An arginine on one of the target's helices offers a binder both a positive charge and a long side chain to lie against. The rest of the site is a mix of helices and loops, with nonpolar patches among polar and charged groups. The target is a SnoaL-like polyketide cyclase from Chitinophaga, possibly one domain of a larger protein, and the binder is a helical minibinder of 92 residues.

Target sequence: MTNKNIVKKYFDSINENDFDAIRQYLAEDHRFYNPATEQPLDTAGHLGIMERRAAAFDGQYVLEQVLAEGDYVTVNGRWEGIHKGAFNGIPATGNTVVFRWIDLLEIKDGKISAEHIEFNPATLVAQLKTPAKI

Starting binder sequence: SEIEEPFDVLMYKAFEAGDIVKTITDEKSLDQFEQSLERLVEKAEEIFKKFEKEPKSEEEEELYREKVEEFDEAIDKVFDKVIEQREKIRSQ

This is the structural model for those sequences.
């Protein structure tokens, strides 16, 4: 299986909220780098964030470009969903949320050993707020 | 607003920190996590000082104070979770 196909199937598993399948794609020493935390997360931390997002949103990743070179795969695209549960202290709004992200994944022995994501959290949070017009 | 965007980022980081603290299962990792929280607070204080120096209307000053209080409350809850998680680790 190519590294590009591993990453595509990984995101299929995420979009299905199949956490058992997701775990199978992650290396034992998996590291997750994201803009919210200074230290990388291990598998448990990464899955915890995914679980909390799945509880708050009904949504999916849309992979617009998937590029591979050697042991690396990069993905860019968007995530889109409906705000159905509490998130950041904000009760469910029913709002549609869309944000763009970039992901760099390192593959070792057919497993994702590292994942680096970048996105703008302010874009996400702003869409959950009701504009105040008086 | 121009004031809200930096606070939105800080609040996002505080809530995500609250989500991951319970996944930390060893004391060394929890110590590193707590140190990263302290650095987040320091970074927030730098942002707060920057806004304090800028001319503001009374309405902007009130919004600013509200946002500072919201962040302080959120981050305090994360530090409480660190205490709870440390007790859990030590009781194993």
């Amino acid at each position: 299986m190519t590294n590009k196909n591993i990453v595509k199937k990984y995101f299929d598993s995420i979009n299905e909220n199949d956490f058992d399948a997701i775990r199978q794609y992650l290396a034992e020493d998996h590291r997750f780098y994201n803009p919210a935390t200074e230290q990388p997360l291990d598998t448990a931390g990464h899955l915890g964030i995914m679980e909390r997002r799945a509880a708050a949103f009904d949504g999916q990743y849309v992979l617009e470009q998937v590029l591979a070179e050697g042991d690396y795969v990069t993905v860019n695209g968007r995530w889109e969903g409906i705000h159905k549960g509490a998130f950041n202290g904000i009760p469910a709004t029913g709002n549609t949320v869309v944000f763009r992200w970039i992901d760099l994944l390192e593959i070792k022995d057919g497993k994702i050993s590292a994942e680096h994501i970048e996105f703008n959290p302010a874009t996400l949070v702003a869409q959950l707020k009701t504009p105040a017009k008086i | 607003s121009e004031i809200e965007e930096p606070f939105d980022v800080l609040m996002y980081k505080a809530f995500e920190a609250g989500d991951i603290v319970k996944t930390i299962t060893d004391e060394k990792s929890l110590d590193q996590f707590e140190q990263s929280l302290e650095r987040l607070v320091e970074k927030a204080e730098e942002i707060f000082k920057k806004f304090e120096k800028e001319p503001k209307s009374e309405e902007e000053e009130e919004l600013y104070r509200e946002k500072v209080e919201e962040f302080d409350e959120a981050i305090d809850k994360v530090f409480d979770k660190v205490i709870e998680q440390r007790e859990k680790i030590r009781s194993q």

Every structure and outcome here is a computed prediction, and none has been checked by experiment.

At the start, the binder's helix 1 makes most of the contacts, running from Glu5 beside the target's Ala122 to Thr23 beside the target's Ala44. Along the way, the binder's Asp8 and Asp19 form salt bridges with the target's Lys129 and Arg52, respectively. Each round is compared with the working design, meaning the best so far. Substitutions always refer to the binder.

## Round 1: positions 5, 12 and 39

E5L, Y12D and R39H: a far worse predicted binder. The variant cannot be placed reliably on the target. In the working design, Tyr12 lies against the target's Ala36, Phe87, Phe119, Pro121 and Val125 and hydrogen-bonds to Arg53. The binder's Glu5 touches Ala122, and Arg39 on helix 2 pairs with the target's Glu38. A small, charged aspartate seems ill suited to tyrosine's nonpolar surroundings, but the three effects cannot be separated.

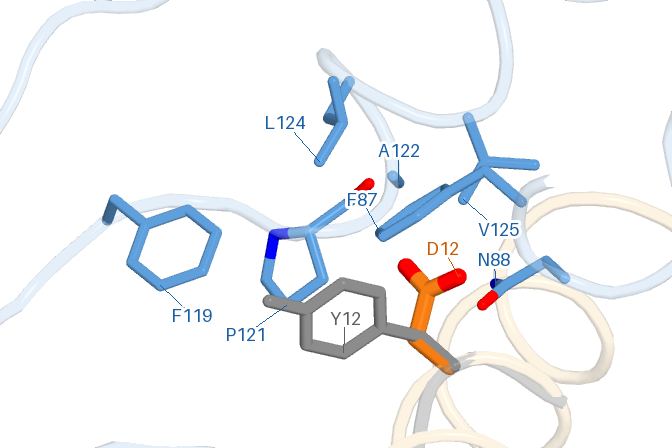
Y12D laid onto the earlier pose near the target's Phe119, Pro121 and Val125, with the old side chain gray, the new one orange and target residues blue. Each close-up shows one of several predicted models, with close polar atoms joined by dashes; the text goes by what most predictions agree on, which may be fewer bonds.

## Round 2: positions 13, 15 and 22

The K13R, F15T, K22T variant is predicted to lose affinity. On helix 1, Arg13 adds a hydrogen bond to the backbone of the target's Ala36, and Thr22 removes a positive charge near Arg52. However, Thr15 keeps only the target's Asn88, where phenylalanine also reached Gly89. The binder also loses contact with Ile49 and Ala44, and the lost packing may outweigh the polar gains.

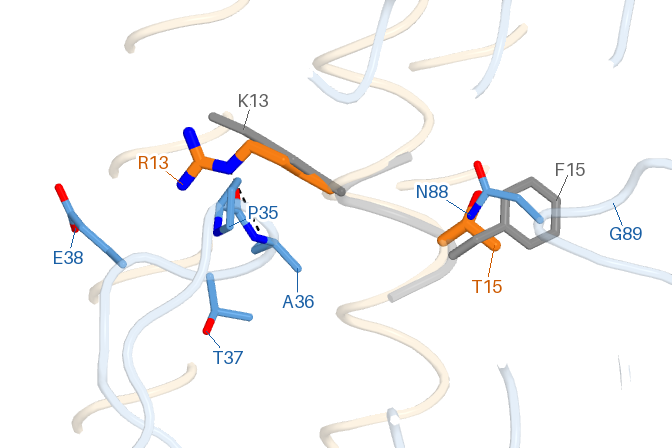
K13R and F15T with the target's Ala36, Asn88 and Gly89.

## Round 3: positions 15, 17 and 20

Carrying F15W, A17N and I20V, the binder forms a stronger predicted interaction with the target. Trp15 meets the target's Phe87, Asn88, Ile90 and Val125, a largely nonpolar group suited to an aromatic ring. Asn17 hydrogen-bonds to the backbone of Ala36, where alanine made no lasting contact, and Val20 keeps isoleucine's partners, Leu41 and Ile49.

Elsewhere, the binder's Glu5 gains a hydrogen bond to Asn120 and its Glu70 a salt bridge with Lys129, while Tyr12 leaves Phe87. The credit belongs to the set, and all three substitutions enter the working design.

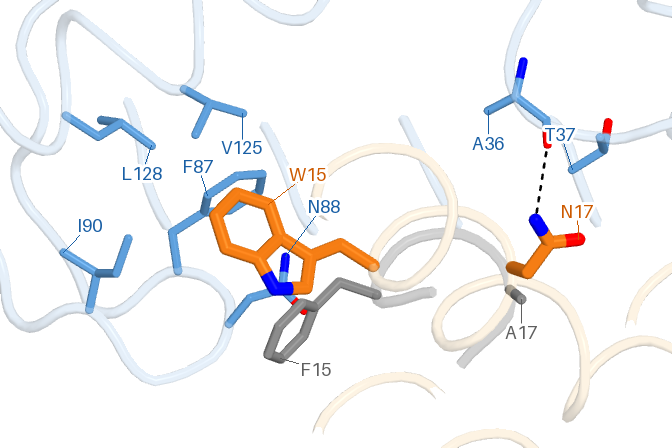
F15W and A17N with the target's Ala36, Phe87, Asn88, Ile90 and Val125.

## Round 4: positions 5, 16 and 23

With E5P, E16Q and T23L, the binder appears in the model to bind far less tightly. No dependable complex emerges, so only the old contacts guide us. Proline cannot make Glu5's side-chain hydrogen bond to the target's Asn120, and leucine may be too bulky where Thr23 meets Ala44 and Gly45. Glutamine changes the charge but hardly the shape of Glu16, which rests on Ala36 and Ile49.

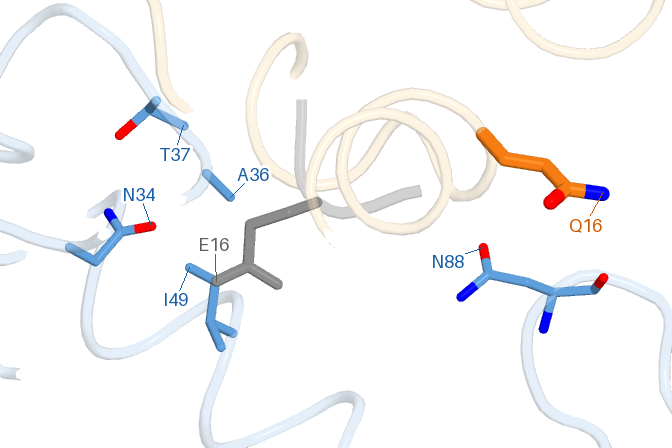
E16Q laid onto the earlier pose near the target's Ala36 and Ile49.

## Round 5: positions 5 and 70

E5M and E70D: a much worse binder by prediction. Its position on the target is uncertain. Methionine lacks the carboxylate with which Glu5 bonds to the target's Asn120. On helix 3, aspartate keeps Glu70's charge but is one carbon shorter and may not reach Lys129. Either change could contribute.

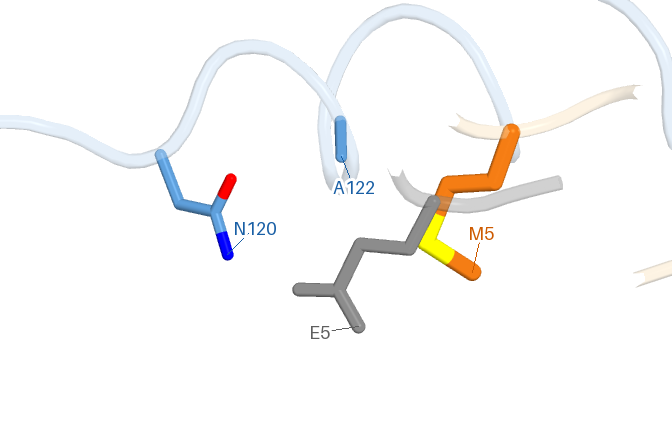
E5M beside the target's Asn120 and Ala122.

## Round 6: positions 9, 20 and 22

The V9K, V20L, K22E variant is expected to lose affinity. This is despite new salt bridges from Glu22 to the target's Arg52 and from the binder's Glu16 to Arg53. Leu20 adds Gly45 to its partners, but Lys9 only grazes Asn120, Pro121 and Ala122, where valine rested on Ala122. The binder's Lys13 and Thr23 also lose Ala36 and Ala44, respectively. Added charge pairs apparently need not make up for looser packing.

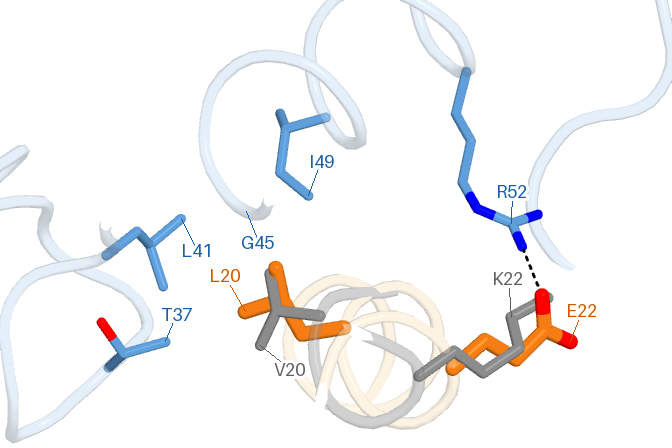
V20L and K22E with the target's Leu41, Gly45, Ile49 and Arg52.

## Round 7: positions 12 and 67

Carrying Y12V and K67D, the binder forms a far weaker predicted interaction. The model finds no trustworthy way to seat it. Lys67 on helix 3 sits near the target's Lys129, so reversing its charge should in principle relieve repulsion. Suspicion therefore falls on valine, probably too short to span Tyr12's partners, the target's Ala36, Phe119, Pro121, Leu124 and Val125, though the pair does not prove it.

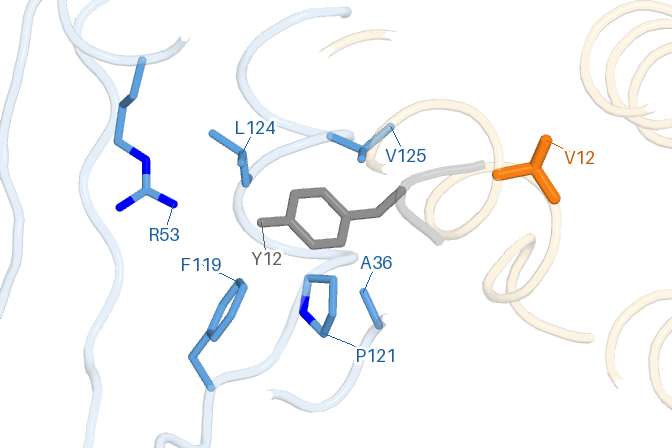
Y12V laid onto the earlier pose near the target's Ala36, Phe119, Pro121, Leu124 and Val125.

## Round 8: positions 9 and 22

With V9T and K22D, the binder appears in the model to bind more tightly. Asp22 forms a salt bridge with the target's Arg52, where lysine had no lasting partner, and the binder's Asp19 gains a backbone hydrogen bond to the same arginine. Thr9, similar in shape to valine but more polar, only brushes Asn120, Pro121 and Ala122. The binder's Tyr12 loses Leu124. The two effects cannot be separated here, and both substitutions join the working design.

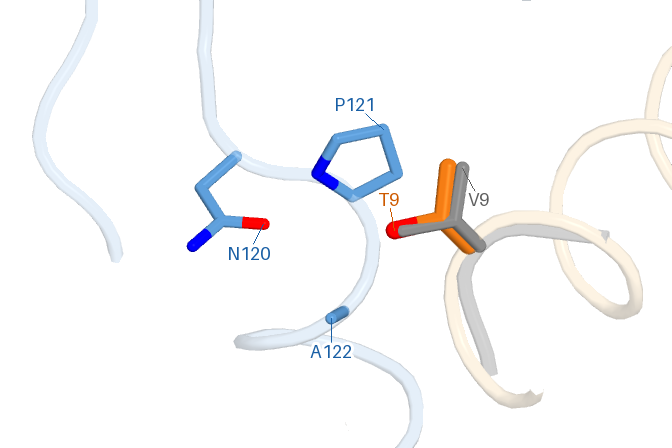
V9T beside the target's Asn120, Pro121 and Ala122.

## Round 9: position 22

D22N: essentially no change in predicted binding. Asparagine gives up the salt bridge and makes only glancing contact with the target's Arg52. That bridge thus seems to add little, and the previous gain may owe more to removing lysine or introducing Thr9. The working design keeps Asp22.

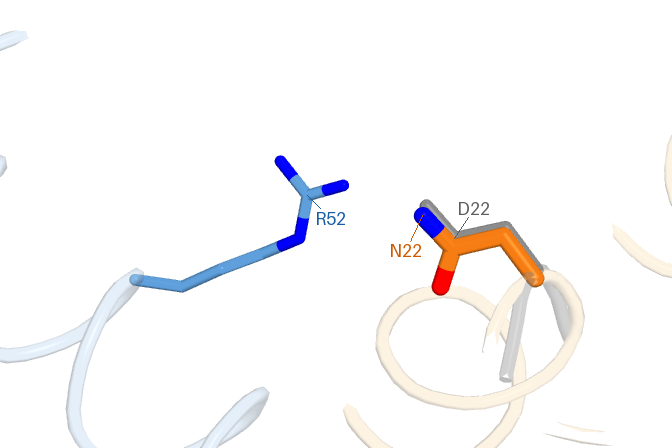
D22N beside the target's Arg52.

## Round 10: position 5

The E5L variant is predicted to lose affinity. Leucine gives up the hydrogen bond to the target's Asn120 and scarcely reaches Ala122. This lone substitution suggests that the start of helix 1 benefits from a polar partner for Asn120. The loss is smaller than in the earlier rounds that altered Glu5, so their other substitutions may have contributed too.

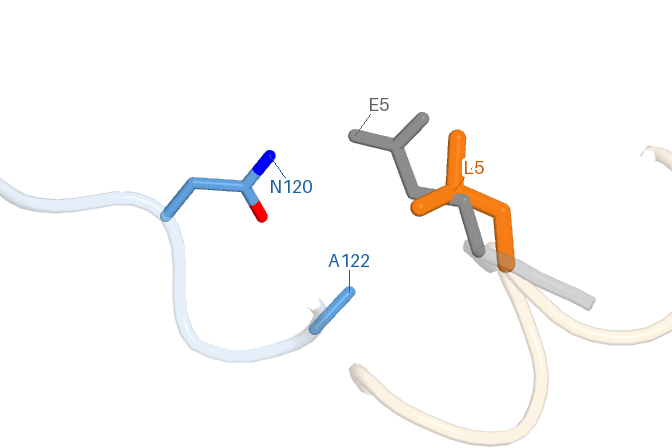
E5L beside the target's Asn120 and Ala122.

## Round 11: positions 12 and 39

Carrying Y12I and R39Y, the binder forms a much weaker predicted interaction. The modelled placement is unreliable. Isoleucine is nonpolar but lacks the flat ring that Tyr12 sets against the target's Ala36, Phe119 and Pro121. Tyrosine at position 39 cannot keep arginine's salt bridge with Glu38, so there are two plausible causes.

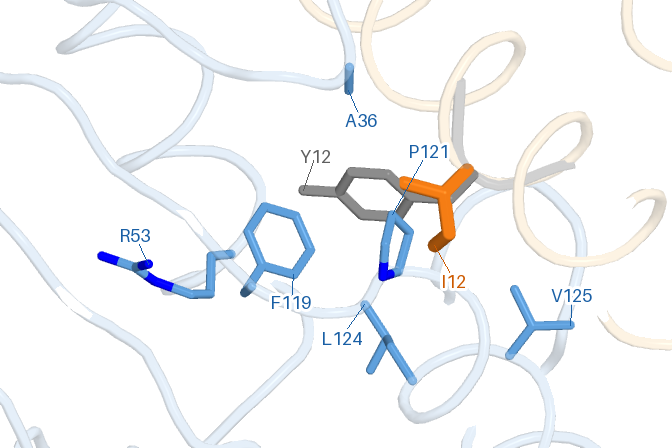
Y12I near the target's Ala36, Phe119 and Pro121.

## Round 12: position 3

With I3L, the binder appears in the model to bind about as tightly. This residue lies in the loop before helix 1, and neither isomer makes lasting contact with the target. The working design retains Ile3.

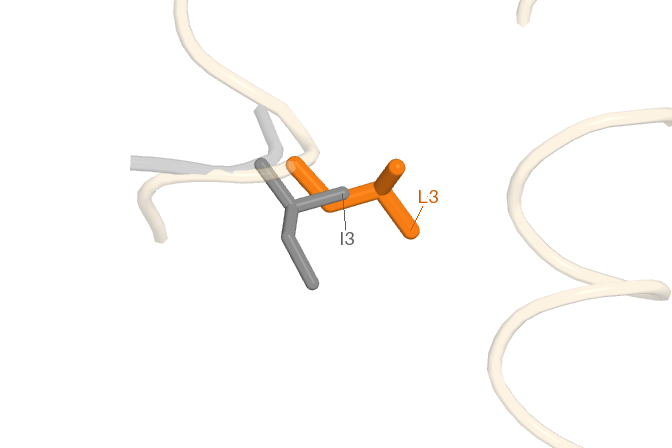
I3L, with no target residue close enough to be drawn.

## Round 13: positions 9, 20 and 23

T9V, V20I and T23S: a worse predicted binder. The first two restore starting residues, with Val9 only skimming the target and Ile20 still meeting its Leu41 and Ile49. Ser23 keeps Ala44 but loses Gly45, possibly for want of threonine's methyl group. That is the clearest change in contacts, although the reversions may also cost something.

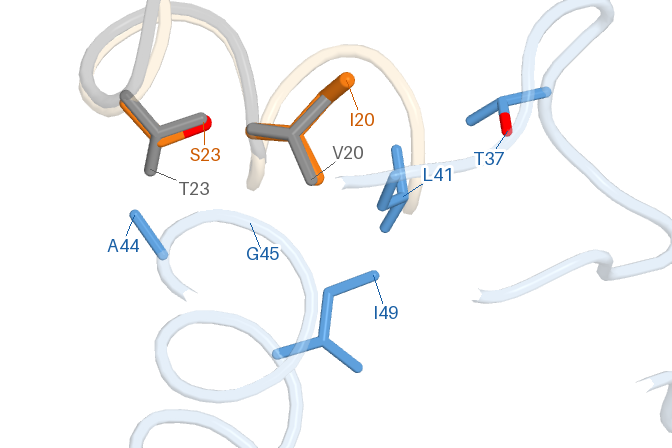
V20I and T23S with the target's Leu41, Ala44, Gly45 and Ile49.

## Round 14: positions 8, 12 and 15

The D8Y, Y12F, W15L variant is expected to lose a great deal of affinity. No credible bound arrangement is found. Tyr8 cannot form aspartate's salt bridge with the target's Lys129, Phe12 lacks tyrosine's hydroxyl, and Leu15 offers less surface than tryptophan to Phe87, Asn88, Ile90 and Val125. With three changes along one face of helix 1, we cannot tell whether Phe12 alone would be tolerated.

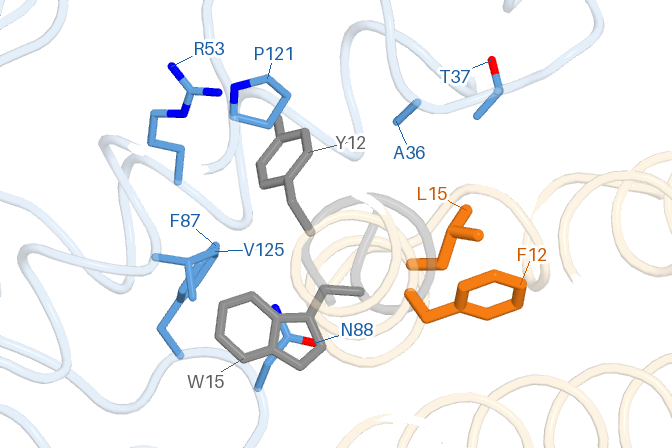
W15L and Y12F laid onto the earlier pose near the target's Ala36, Phe87, Asn88, Pro121 and Val125.

## Round 15: positions 15 and 16

Carrying W15F and E16M, the binder forms a predicted interaction that roughly matches that of the working design. Phe15 now reaches the same target residues as tryptophan, suggesting that either ring can serve. Met16 keeps glutamate's contacts with Ala36 and Ile49 and adds Asn34. A gain at one position could mask a loss at the other, and neither substitution is kept.

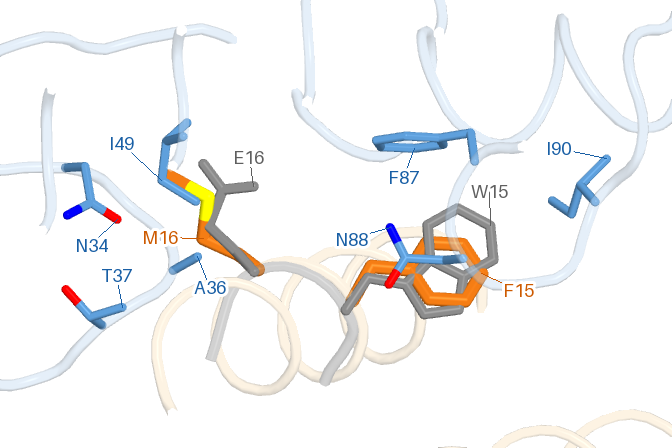
W15F and E16M with the target's Asn34, Ala36, Ile49, Phe87 and Ile90.

## Round 16: position 16

With E16I, the binder appears in the model to bind more tightly. Isoleucine meets the same target residues as glutamate, Ala36 and Ile49. Both are nonpolar, so a branched hydrocarbon probably suits them better than a carboxylate, which is costly to shield from water. Nearby, the binder's Asp19 gains a hydrogen bond to Asn88 and its Val20 reaches Gly45. Ile16 enters the working design.

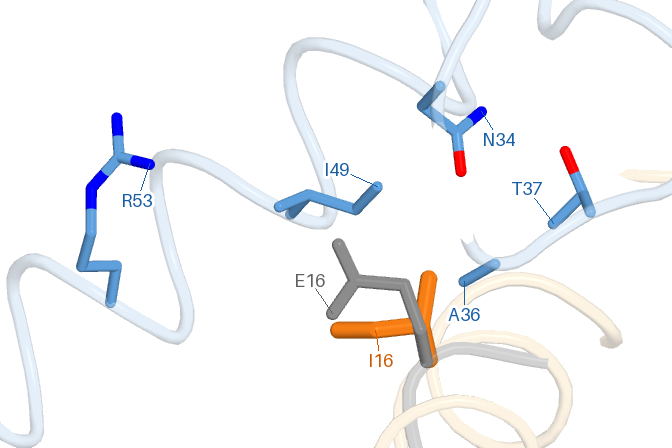
E16I with the target's Ala36 and Ile49.

## Round 17: positions 19, 58 and 63

D19M, E58P and L63I: no appreciable change in predicted binding. Met19 loses aspartate's salt bridge with the target's Arg52 and hydrogen bond to Asn88. It still lies along Arg52, keeps the backbone hydrogen bond and gains Ile49 and Phe87, so packing may compensate. The binder's Asp8 also loses its bridge to Lys129. Positions 58 and 63 on helix 3 stay clear of the target, and none of the three substitutions is kept.

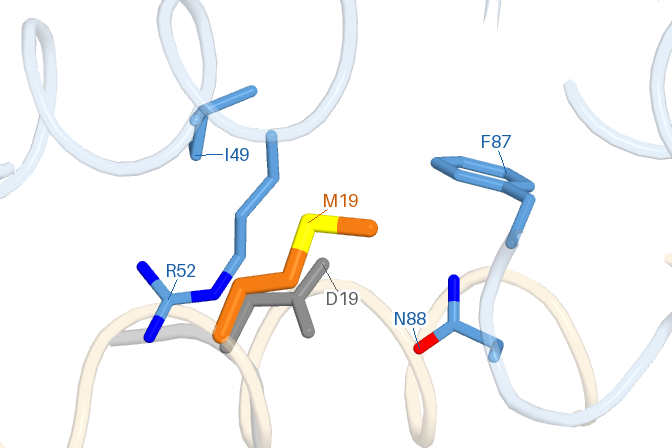
D19M with the target's Ile49, Arg52, Phe87 and Asn88.

## Round 18: position 76

The D76Q variant is expected to keep about the affinity of the working design. Neither side chain engages the target from this part of helix 3, so removing the charge seems to matter little. Asp76 stays.

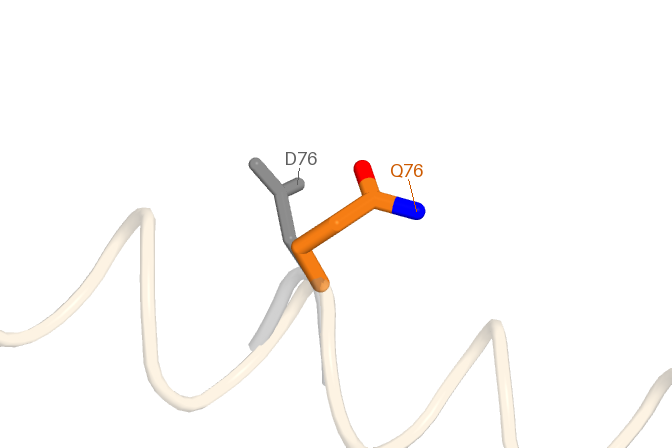
D76Q, with no target residue close enough to be drawn.

## What the target wants from a binder

The best design overall comes from round 16 and carries V9T, F15W, E16I, A17N, I20V and K22D. It is predicted to bind far better than the start, with a confidently modelled interface.

Final binder sequence: SEIEEPFDTLMYKAWINGDVVDTITDEKSLDQFEQSLERLVEKAEEIFKKFEKEPKSEEEEELYREKVEEFDEAIDKVFDKVIEQREKIRSQ

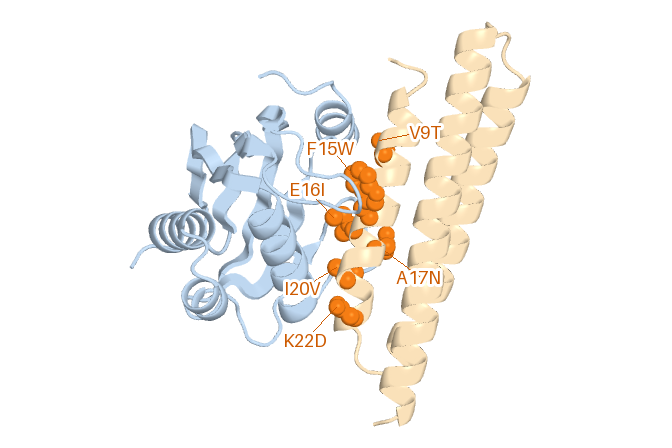
The whole final complex, with the target pale blue, the binder pale orange and side chains that differ from the start as orange spheres.

The predictions favor a nonpolar center on the binder's helix 1. They support tyrosine at 12 against the target's Ala36, Phe119 and Pro121, an aromatic ring at 15 against Phe87, Ile90 and Val125, and isoleucine at 16 against Ala36 and Ile49. Valine at 20 and threonine at 23 extend the packing to the target's Leu41, Ala44 and Gly45. Of these, only position 16 is tested alone.

Around that center, the predictions favor Glu5 as a partner for the target's Asn120. The best design also pairs Asn17 with the target's Ala36 backbone, Asp8 with Lys129 and Arg39 with Glu38, and keeps Thr9 at the edge, though none of their contributions is isolated. The target's Arg52 appears to accept either aspartate or methionine at 19, and aspartate or asparagine at 22.

The predictions argue against replacing Glu5 with a nonpolar residue and, less directly, against shrinking Tyr12 or losing the ring at 15. Above all, they caution against giving up close packing along helix 1 for extra salt bridges.